User: The target is a MarR family transcriptional regulator from Mycobacteriaceae.

Target sequence: MSRVLFGQAHRLSVMVGIARGGREFALSKLADELGFENLSSIQDPIRDLEAAELITRMPKVANKVRFRRNKSYAWTWAKELASRYPEE

Starting nanobody, numbered sequentially: QVQLVESGGGLVQAGGSLRLSCAASGITSSLNGMGWYRQAPGKERELVAGIMEAVRLTYYADSVKGRFTISRDNAKNTVYLQMNSLKPEDTAVYYCAAKDLRSPYSSYWGQGTQVTVSS

Predicted structure:
């Protein structure tokens, strides 16, 4: 727990998680799939993605915050970045 | 529609430093990602460092973490690679790449700059 870091690998993991999922996702489910204990762990990456128009906020379903993944090469490049050095 | 001009390569002794620059010109408002790749003779081109400024993401290959720093001057549409503590295995042609993230096929590449690290 003390080694949970909000570094660049964290932001990349959020992008890859969104890219590998469906066109829409619930914020709480994304955090859970990525192994984060609470939504605050991904708040900054999500805010930046929304401001960059890479995701769009959707109406809530069952009182859950949801987003749509917008089409962009950024998702393809994020997956490329994550796969380059998986060795060791 | 985008031109990339690289500079800063050269010959340096192991332990030394170099700073690479890549200036983008043309229609650059759509560029959301820039990065550096390198290719040594007989090897595949590999990603070294990347930056997606709009989402505050920087990436480094494990082999260069702690030694290389990528940065971007948005006003000049220029990306830099500060390379410190250079090793002979860093010897390669370094290529700047820029991505138009609105189009899946719009990747732009510089001509490459040679970096040679002598032991």
């Amino acid at each position: 727990m003390s080694r949970v870091l909000f570094g660049q690998a964290h932001r990349l993991s959020v992008m890859v998680g969104i890219a590998r999922g469906g066109r829409e996702f619930a914020l709480s489910k994304l955090a859970d799939e990525l192994g984060f204990e609470n939504l605050s762990s991904i708040q900054d990456p999500i805010r930046d993605l929304e401001a960059a128009e890479l995701i769009t906020r959707m109406p809530k379903v069952a009182n859950k915050v949801r987003f749509r993944r917008n089409k962009s090469y950024a998702w393809t490049w994020a997956k490329e970045l994550a796969s380059r050095y998986p060795e060791e | 529609q985008v031109q990339l001009v690289e500079s800063g390569g050269g010959l340096v002794q192991a332990g030394g430093s170099l700073r690479l620059s890549c200036a983008a010109s043309g229609i650059t408002s759509s560029l959301n990602g820039m990065g550096w790749y390198r290719q040594a003779p007989g090897k595949e081109r590999e990603l070294v460092a990347g930056i997606m400024e709009a989402v505050r993401l920087t990436y480094y290959a494990d082999s260069v973490k702690g030694r290389f720093t990528i940065s971007r001057d948005n006003a000049k549409n220029t990306v830099y690679l500060q390379m410190n503590s250079l090793k002979p295995e860093d010897t390669a042609v370094y290529y700047c790449a820029a991505k138009d993230l609105r189009s899946p096929y719009s990747s732009y590449w510089g001509q490459g700059t040679q970096v040679t690290v002598s032991s």

Expert: All structures and binding changes here are computed from predicted interfaces, not measured.

User: What happens on mutating the binder's glycine 33 to phenylalanine and methionine 52 to phenylalanine?

Expert: Predicted binding is much weaker. Gly33 in CDR1 grazes target Trp77, while Met52 in CDR2 rests against target Met15, Trp77 and Ala78. The candidate has no reliable pose, but two new rings may crowd this patch.

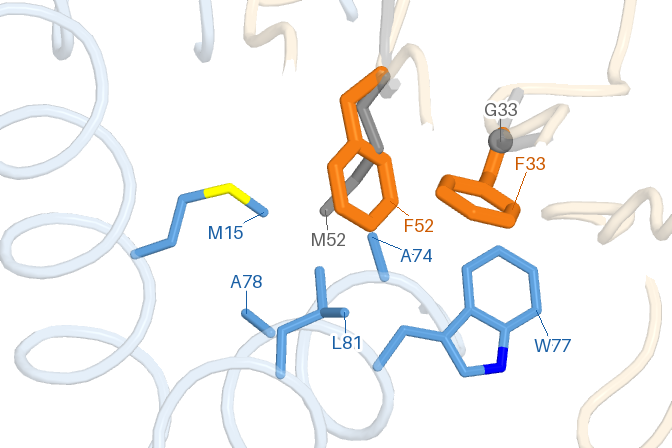
Glycine 33 and methionine 52 to phenylalanine, with old side chains gray, new ones orange, and target residues including Met15 and Trp77 blue. Each close-up shows one of several predicted models, with close polar atoms joined by dashes; the text follows the consensus of the predictions, so the two can differ.

User: How about leucine 101 to valine and serine 103 to asparagine, in CDR3?

Expert: This candidate is predicted to bind worse. Leu101 lies against target Tyr73 and Ala74, and its backbone hydrogen-bonds to Ser72 and Tyr73; Ser103 only brushes Tyr73. The new contacts are uncertain, though the shorter valine may reach less of that surface.

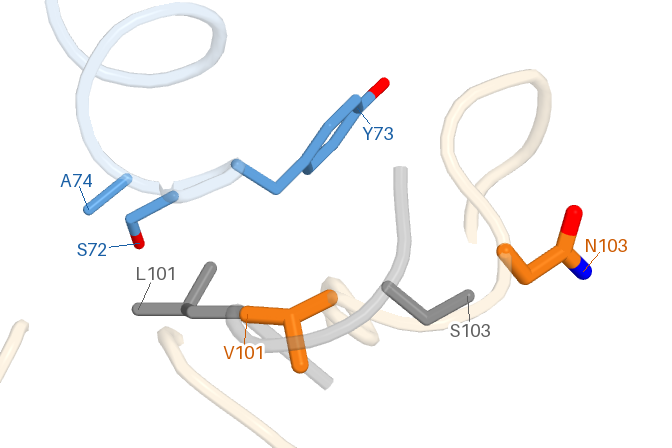
Leucine 101 to valine and serine 103 to asparagine, with target Ser72, Tyr73 and Ala74.

User: And lysine 99 to threonine with leucine 101 to tryptophan?

Expert: The modelled interaction gets weaker. Lys99 in CDR3 leans on target Tyr73 and Trp77, beside Leu101's site. Threonine may be too short and tryptophan too bulky, although no dependable pose confirms either.

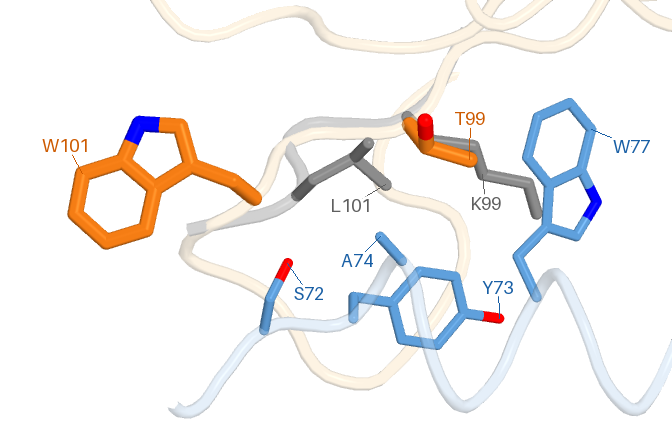
Lysine 99 to threonine and leucine 101 to tryptophan, overlaid on the incumbent's pose with target Tyr73 and Trp77.

User: What about valine 55 to alanine and serine 107 to glycine?

Expert: The pair is expected to hurt. Val55 in CDR2 contacts target Leu49 and hydrogen-bonds through its backbone to Arg11, while Ser107 in CDR3 has no consistent partner. The new arrangement is unclear, but alanine plausibly gives up hydrophobic contact.

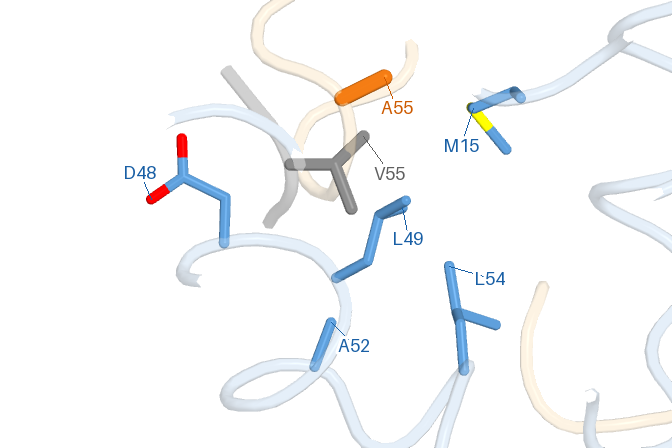
Valine 55 to alanine, with target Asp48, Leu49 and Ala52.

User: What comes of aspartate 100 to tyrosine and leucine 101 to arginine?

Expert: Predicted binding is far weaker. Asp100 in CDR3 hardly meets target Tyr73, whereas Leu101 sits against both Tyr73 and Ala74. Arginine's charge may suit this largely nonpolar spot poorly, though the candidate cannot be placed confidently.

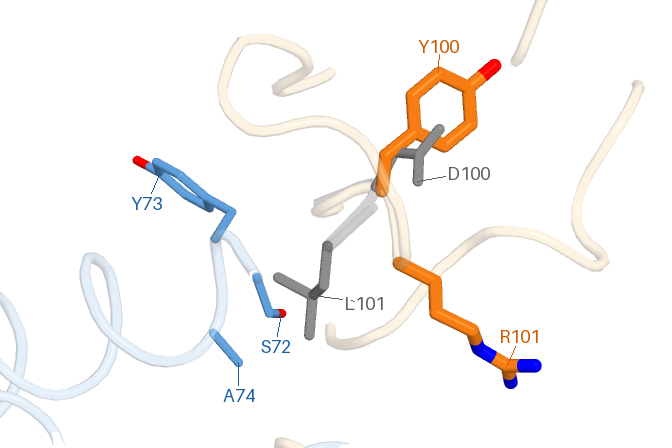
Aspartate 100 to tyrosine and leucine 101 to arginine, overlaid on the incumbent's pose with target Tyr73 and Ala74.

User: And leucine 57 to aspartate with serine 107 to isoleucine?

Expert: This candidate is predicted to bind much worse. Leu57 in CDR2 nestles against target Arg11 and Leu12, while Ser107 makes no lasting contact. The pose is unresolved, but burying a carboxylate could cost more than any attraction to Arg11 repays.

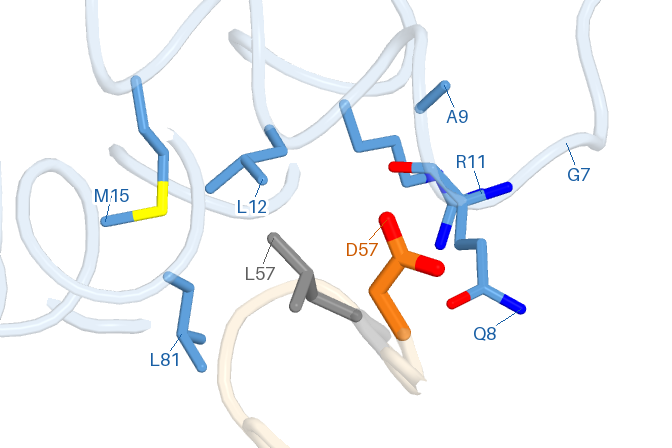
Leucine 57 to aspartate, with target Arg11, Leu12 and Met15.

User: How does valine 55 to alanine fare alongside threonine 58 to isoleucine?

Expert: The modelled interaction weakens. Thr58 in CDR2 touches target Gln8 and forms a backbone hydrogen bond with it, which isoleucine could in principle keep. With no trustworthy pose, trimming Val55 away from target Leu49 remains only a suspected cause.

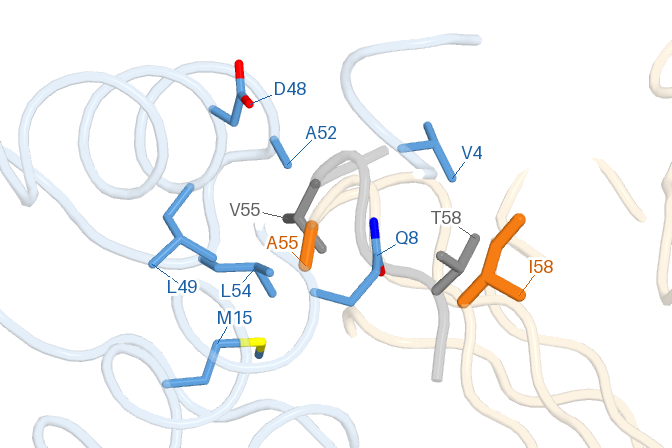
Valine 55 to alanine and threonine 58 to isoleucine, with target Gln8 and Leu49.

User: What about leucine 57 to glutamate and leucine 101 to tyrosine?

Expert: These mutations are expected to hurt badly. They replace the leucines facing target Arg11 and Leu12 on one side and Tyr73 and Ala74 on the other. The resulting contacts are unknown, but both sites may tolerate added polarity poorly.

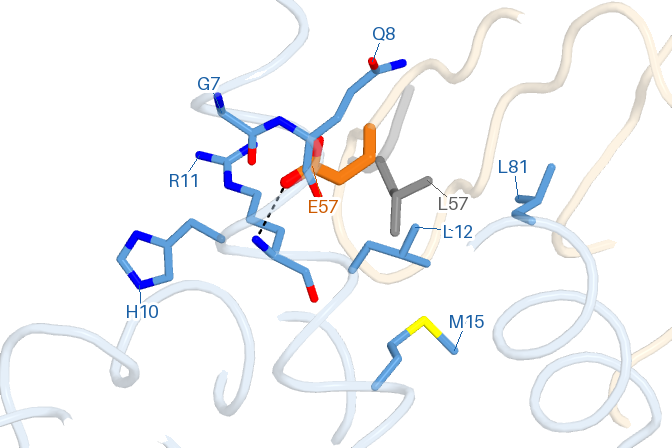
Leucine 57 to glutamate, with target Arg11, Leu12 and Met15.

User: And arginine 56 to leucine with threonine 58 to aspartate, in CDR2?

Expert: Predicted binding is weaker. Arg56 forms a salt bridge with target Asp48, despite the nearby positive Arg11, and both binder residues hydrogen-bond through their backbones to target Gln8. No clear pose emerges, but leucine cannot keep that salt bridge.

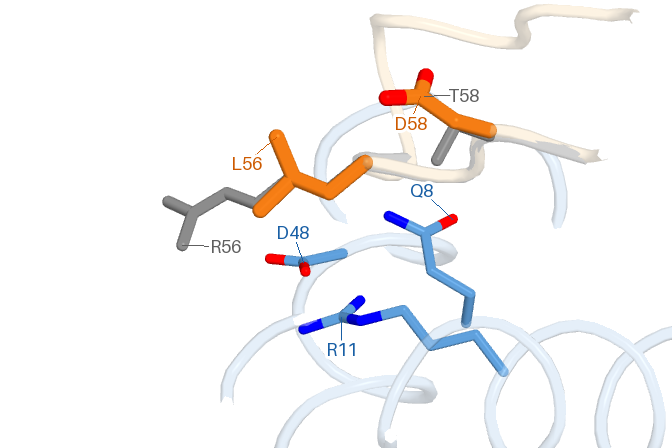
Arginine 56 to leucine and threonine 58 to aspartate, with target Gln8, Arg11 and Asp48.

User: What of arginine 56 to methionine and leucine 101 to alanine?

Expert: This pair is predicted to bind worse. Methionine has no charge to offer target Asp48, and alanine has little surface for Tyr73 and Ala74. Either loss could matter, and the new geometry is uncertain.

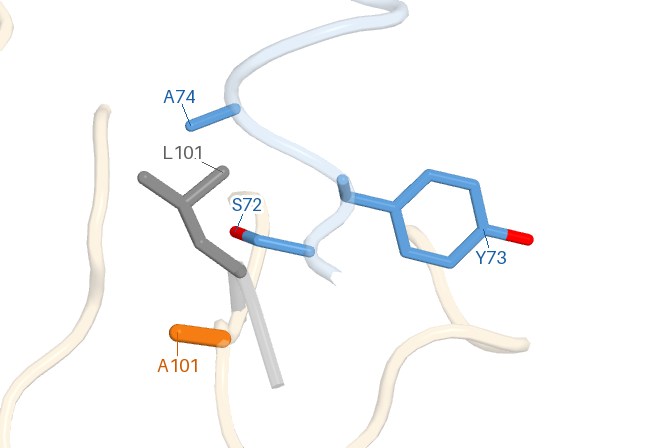
Leucine 101 to alanine, with target Ser72, Tyr73 and Ala74.

User: How about arginine 56 to glutamine and proline 104 to tryptophan?

Expert: The modelled interaction gets weaker. Glutamine is polar but neutral, so it also forfeits the salt bridge to target Asp48. Pro104 only skims target Tyr73, yet replacing it might reshape CDR3; the pose is too doubtful to tell.

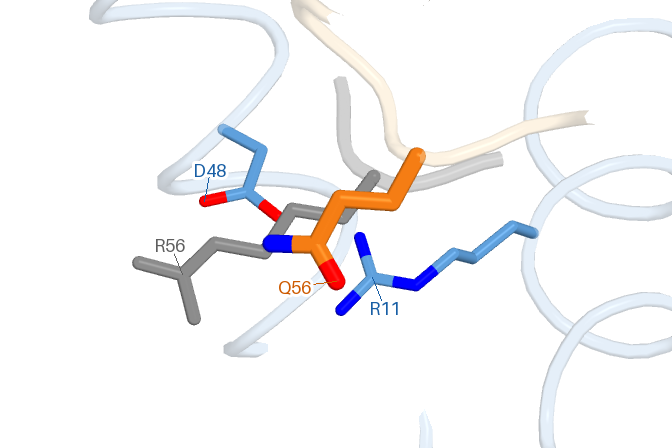
Arginine 56 to glutamine, with target Arg11 and Asp48.

User: And glycine 50 to alanine with leucine 101 to lysine?

Expert: Predicted binding is much weaker, so the starting design remains the incumbent. Gly50 in CDR2 scarcely reaches target Trp77. The candidate's placement is unsettled, but lysine, like arginine, may bring unwelcome charge to target Tyr73 and Ala74.

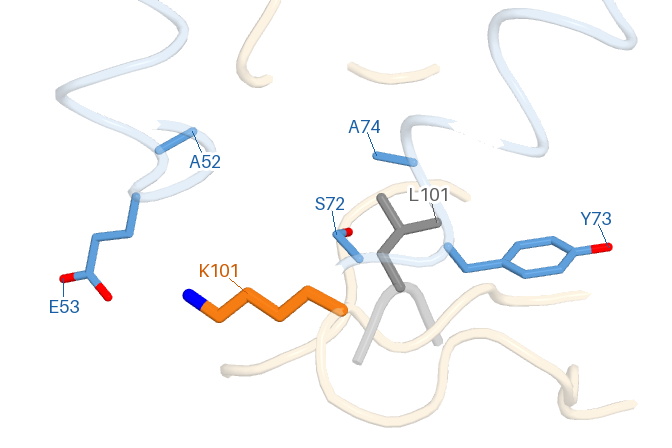
Leucine 101 to lysine, with target Glu53, Tyr73 and Ala74.

User: What about threonine 58 to arginine and leucine 101 to phenylalanine?

Expert: This candidate is predicted to bind better and becomes the incumbent, carrying both mutations forward. Phe101 still meets target Tyr73 and Ala74 and adds Trp77, but loses leucine's backbone hydrogen bonds. Arg58 keeps the backbone bond to target Gln8 without threonine's packing, and framework Tyr37 loses its hydrogen bond to target Glu80. A nonpolar ring against two aromatic residues may outweigh these losses, though neither mutation can be credited alone.

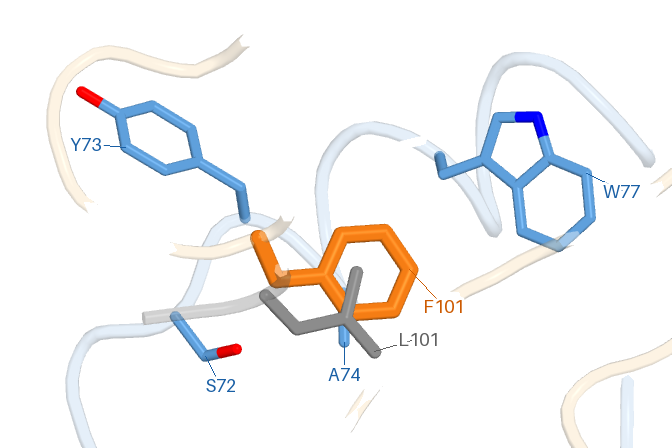
Leucine 101 to phenylalanine, with target Tyr73, Ala74 and Trp77.

User: And glycine 33 to leucine with tyrosine 59 to leucine?

Expert: Predicted binding is stronger, and both mutations join the incumbent. Leu33 presses against target Trp77, which glycine only grazed. In CDR2, Leu59 also meets Trp77, whereas Tyr59 touched target Leu12 and Leu81.

The pose shifts, bringing binder Leu57 onto Trp77 and binder Pro104 onto target Tyr73. Binder Leu47, Met52 and Tyr105 lose contact with target Leu81, Met15 and Tyr73, respectively. Surrounding the tryptophan's broad ring with aliphatic side chains may explain the gain.

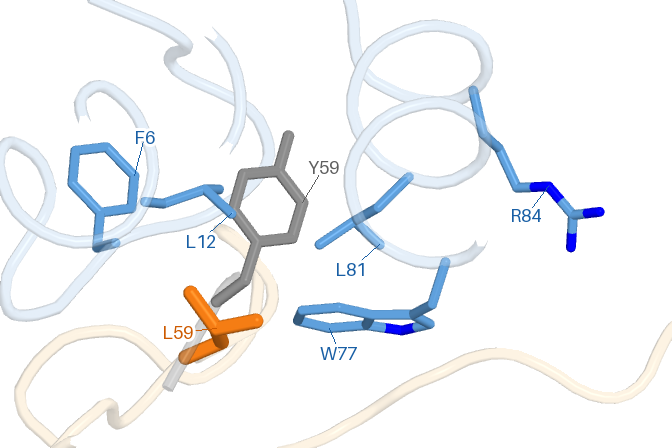
Tyrosine 59 to leucine, with target Leu12, Trp77 and Leu81.

User: What happens with leucine 59 to tryptophan and arginine 102 to tryptophan?

Expert: The candidate is predicted to bind worse than the incumbent. Trp59 trades target Trp77 for Leu81 and Tyr85. In CDR3, Trp102 reaches target Glu53, Leu54 and Ser72, where arginine merely brushed Tyr73. As the pose moves, binder Phe101 gains backbone hydrogen bonds to Ser72 and Tyr73, while binder Lys99 leaves Trp77. The added contacts do not explain the decline, though reduced coverage of Trp77 might.

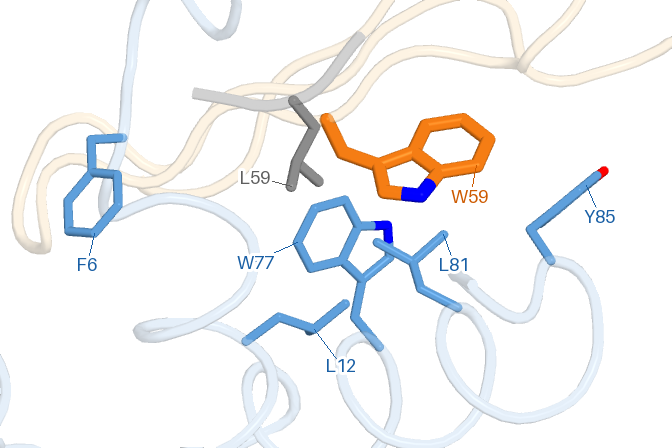
Leucine 59 to tryptophan, with target Trp77, Leu81 and Tyr85.

User: How about phenylalanine 101 to tyrosine and serine 103 to glycine?

Expert: The modelled interaction gets far weaker. Tyr101 gives up phenylalanine's packing against target Tyr73, Ala74 and Trp77. It instead touches target Leu54, hydrogen-bonds to the backbone of Ala52, and bonds through its own backbone to Ser72. Gly103 loses serine's faint contact with Tyr73.

The binder also shifts. Its Leu33, Leu47 and Leu57 pick up target Ala74, Leu81 and Gln8, respectively, while its Leu31, Val55 and Leu57 lose their links to target Leu54, Arg11 and Leu12. The hydroxyl may draw the ring away from the aromatic patch, and glycine may loosen the loop.

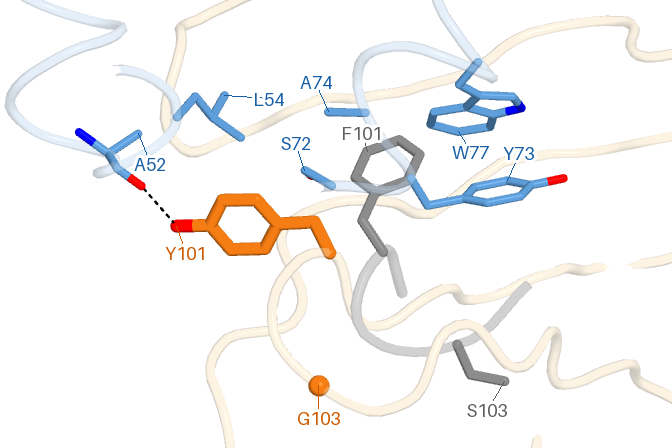
Phenylalanine 101 to tyrosine and serine 103 to glycine, with target Ala52, Leu54, Tyr73 and Trp77.

User: Which design comes out best, and what does this target want?

Expert: The best combines glycine 33 to leucine, threonine 58 to arginine, tyrosine 59 to leucine and leucine 101 to phenylalanine. It is predicted to bind far better than the start, with moderate confidence in its interface.

Final sequence: QVQLVESGGGLVQAGGSLRLSCAASGITSSLNLMGWYRQAPGKERELVAGIMEAVRLRLYADSVKGRFTISRDNAKNTVYLQMNSLKPEDTAVYYCAAKDFRSPYSSYWGQGTQVTVSS

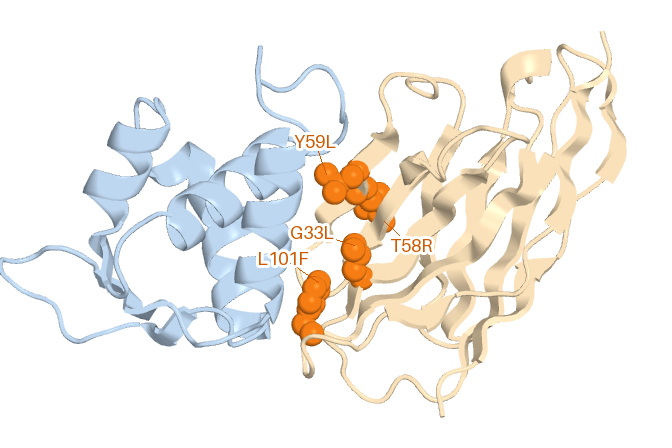
The final complex, with the target pale blue, the binder pale orange and side chains that differ from the start as orange spheres.

The predictions favor a nonpolar collar around target Trp77, formed by binder Leu33, Met52, Leu57, Leu59 and Phe101, with Lys99's long side chain alongside. Phe101 also joins Pro104 against target Tyr73. Elsewhere, they favor keeping hydrophobic Val55 against target Leu49, Leu57 against target Arg11 and Leu12, and positive Arg56 paired with target Asp48.

Because every candidate pairs two mutations, preferences at single positions remain inferences. With that caution, the predictions argue against acidic residues at binder position 57, neutral ones at 56, shorter ones at 55 or 99, and bulky rings at 33, 52 or 59. At 101 they favor phenylalanine's plain ring over small, charged, hydroxyl-bearing or larger side chains.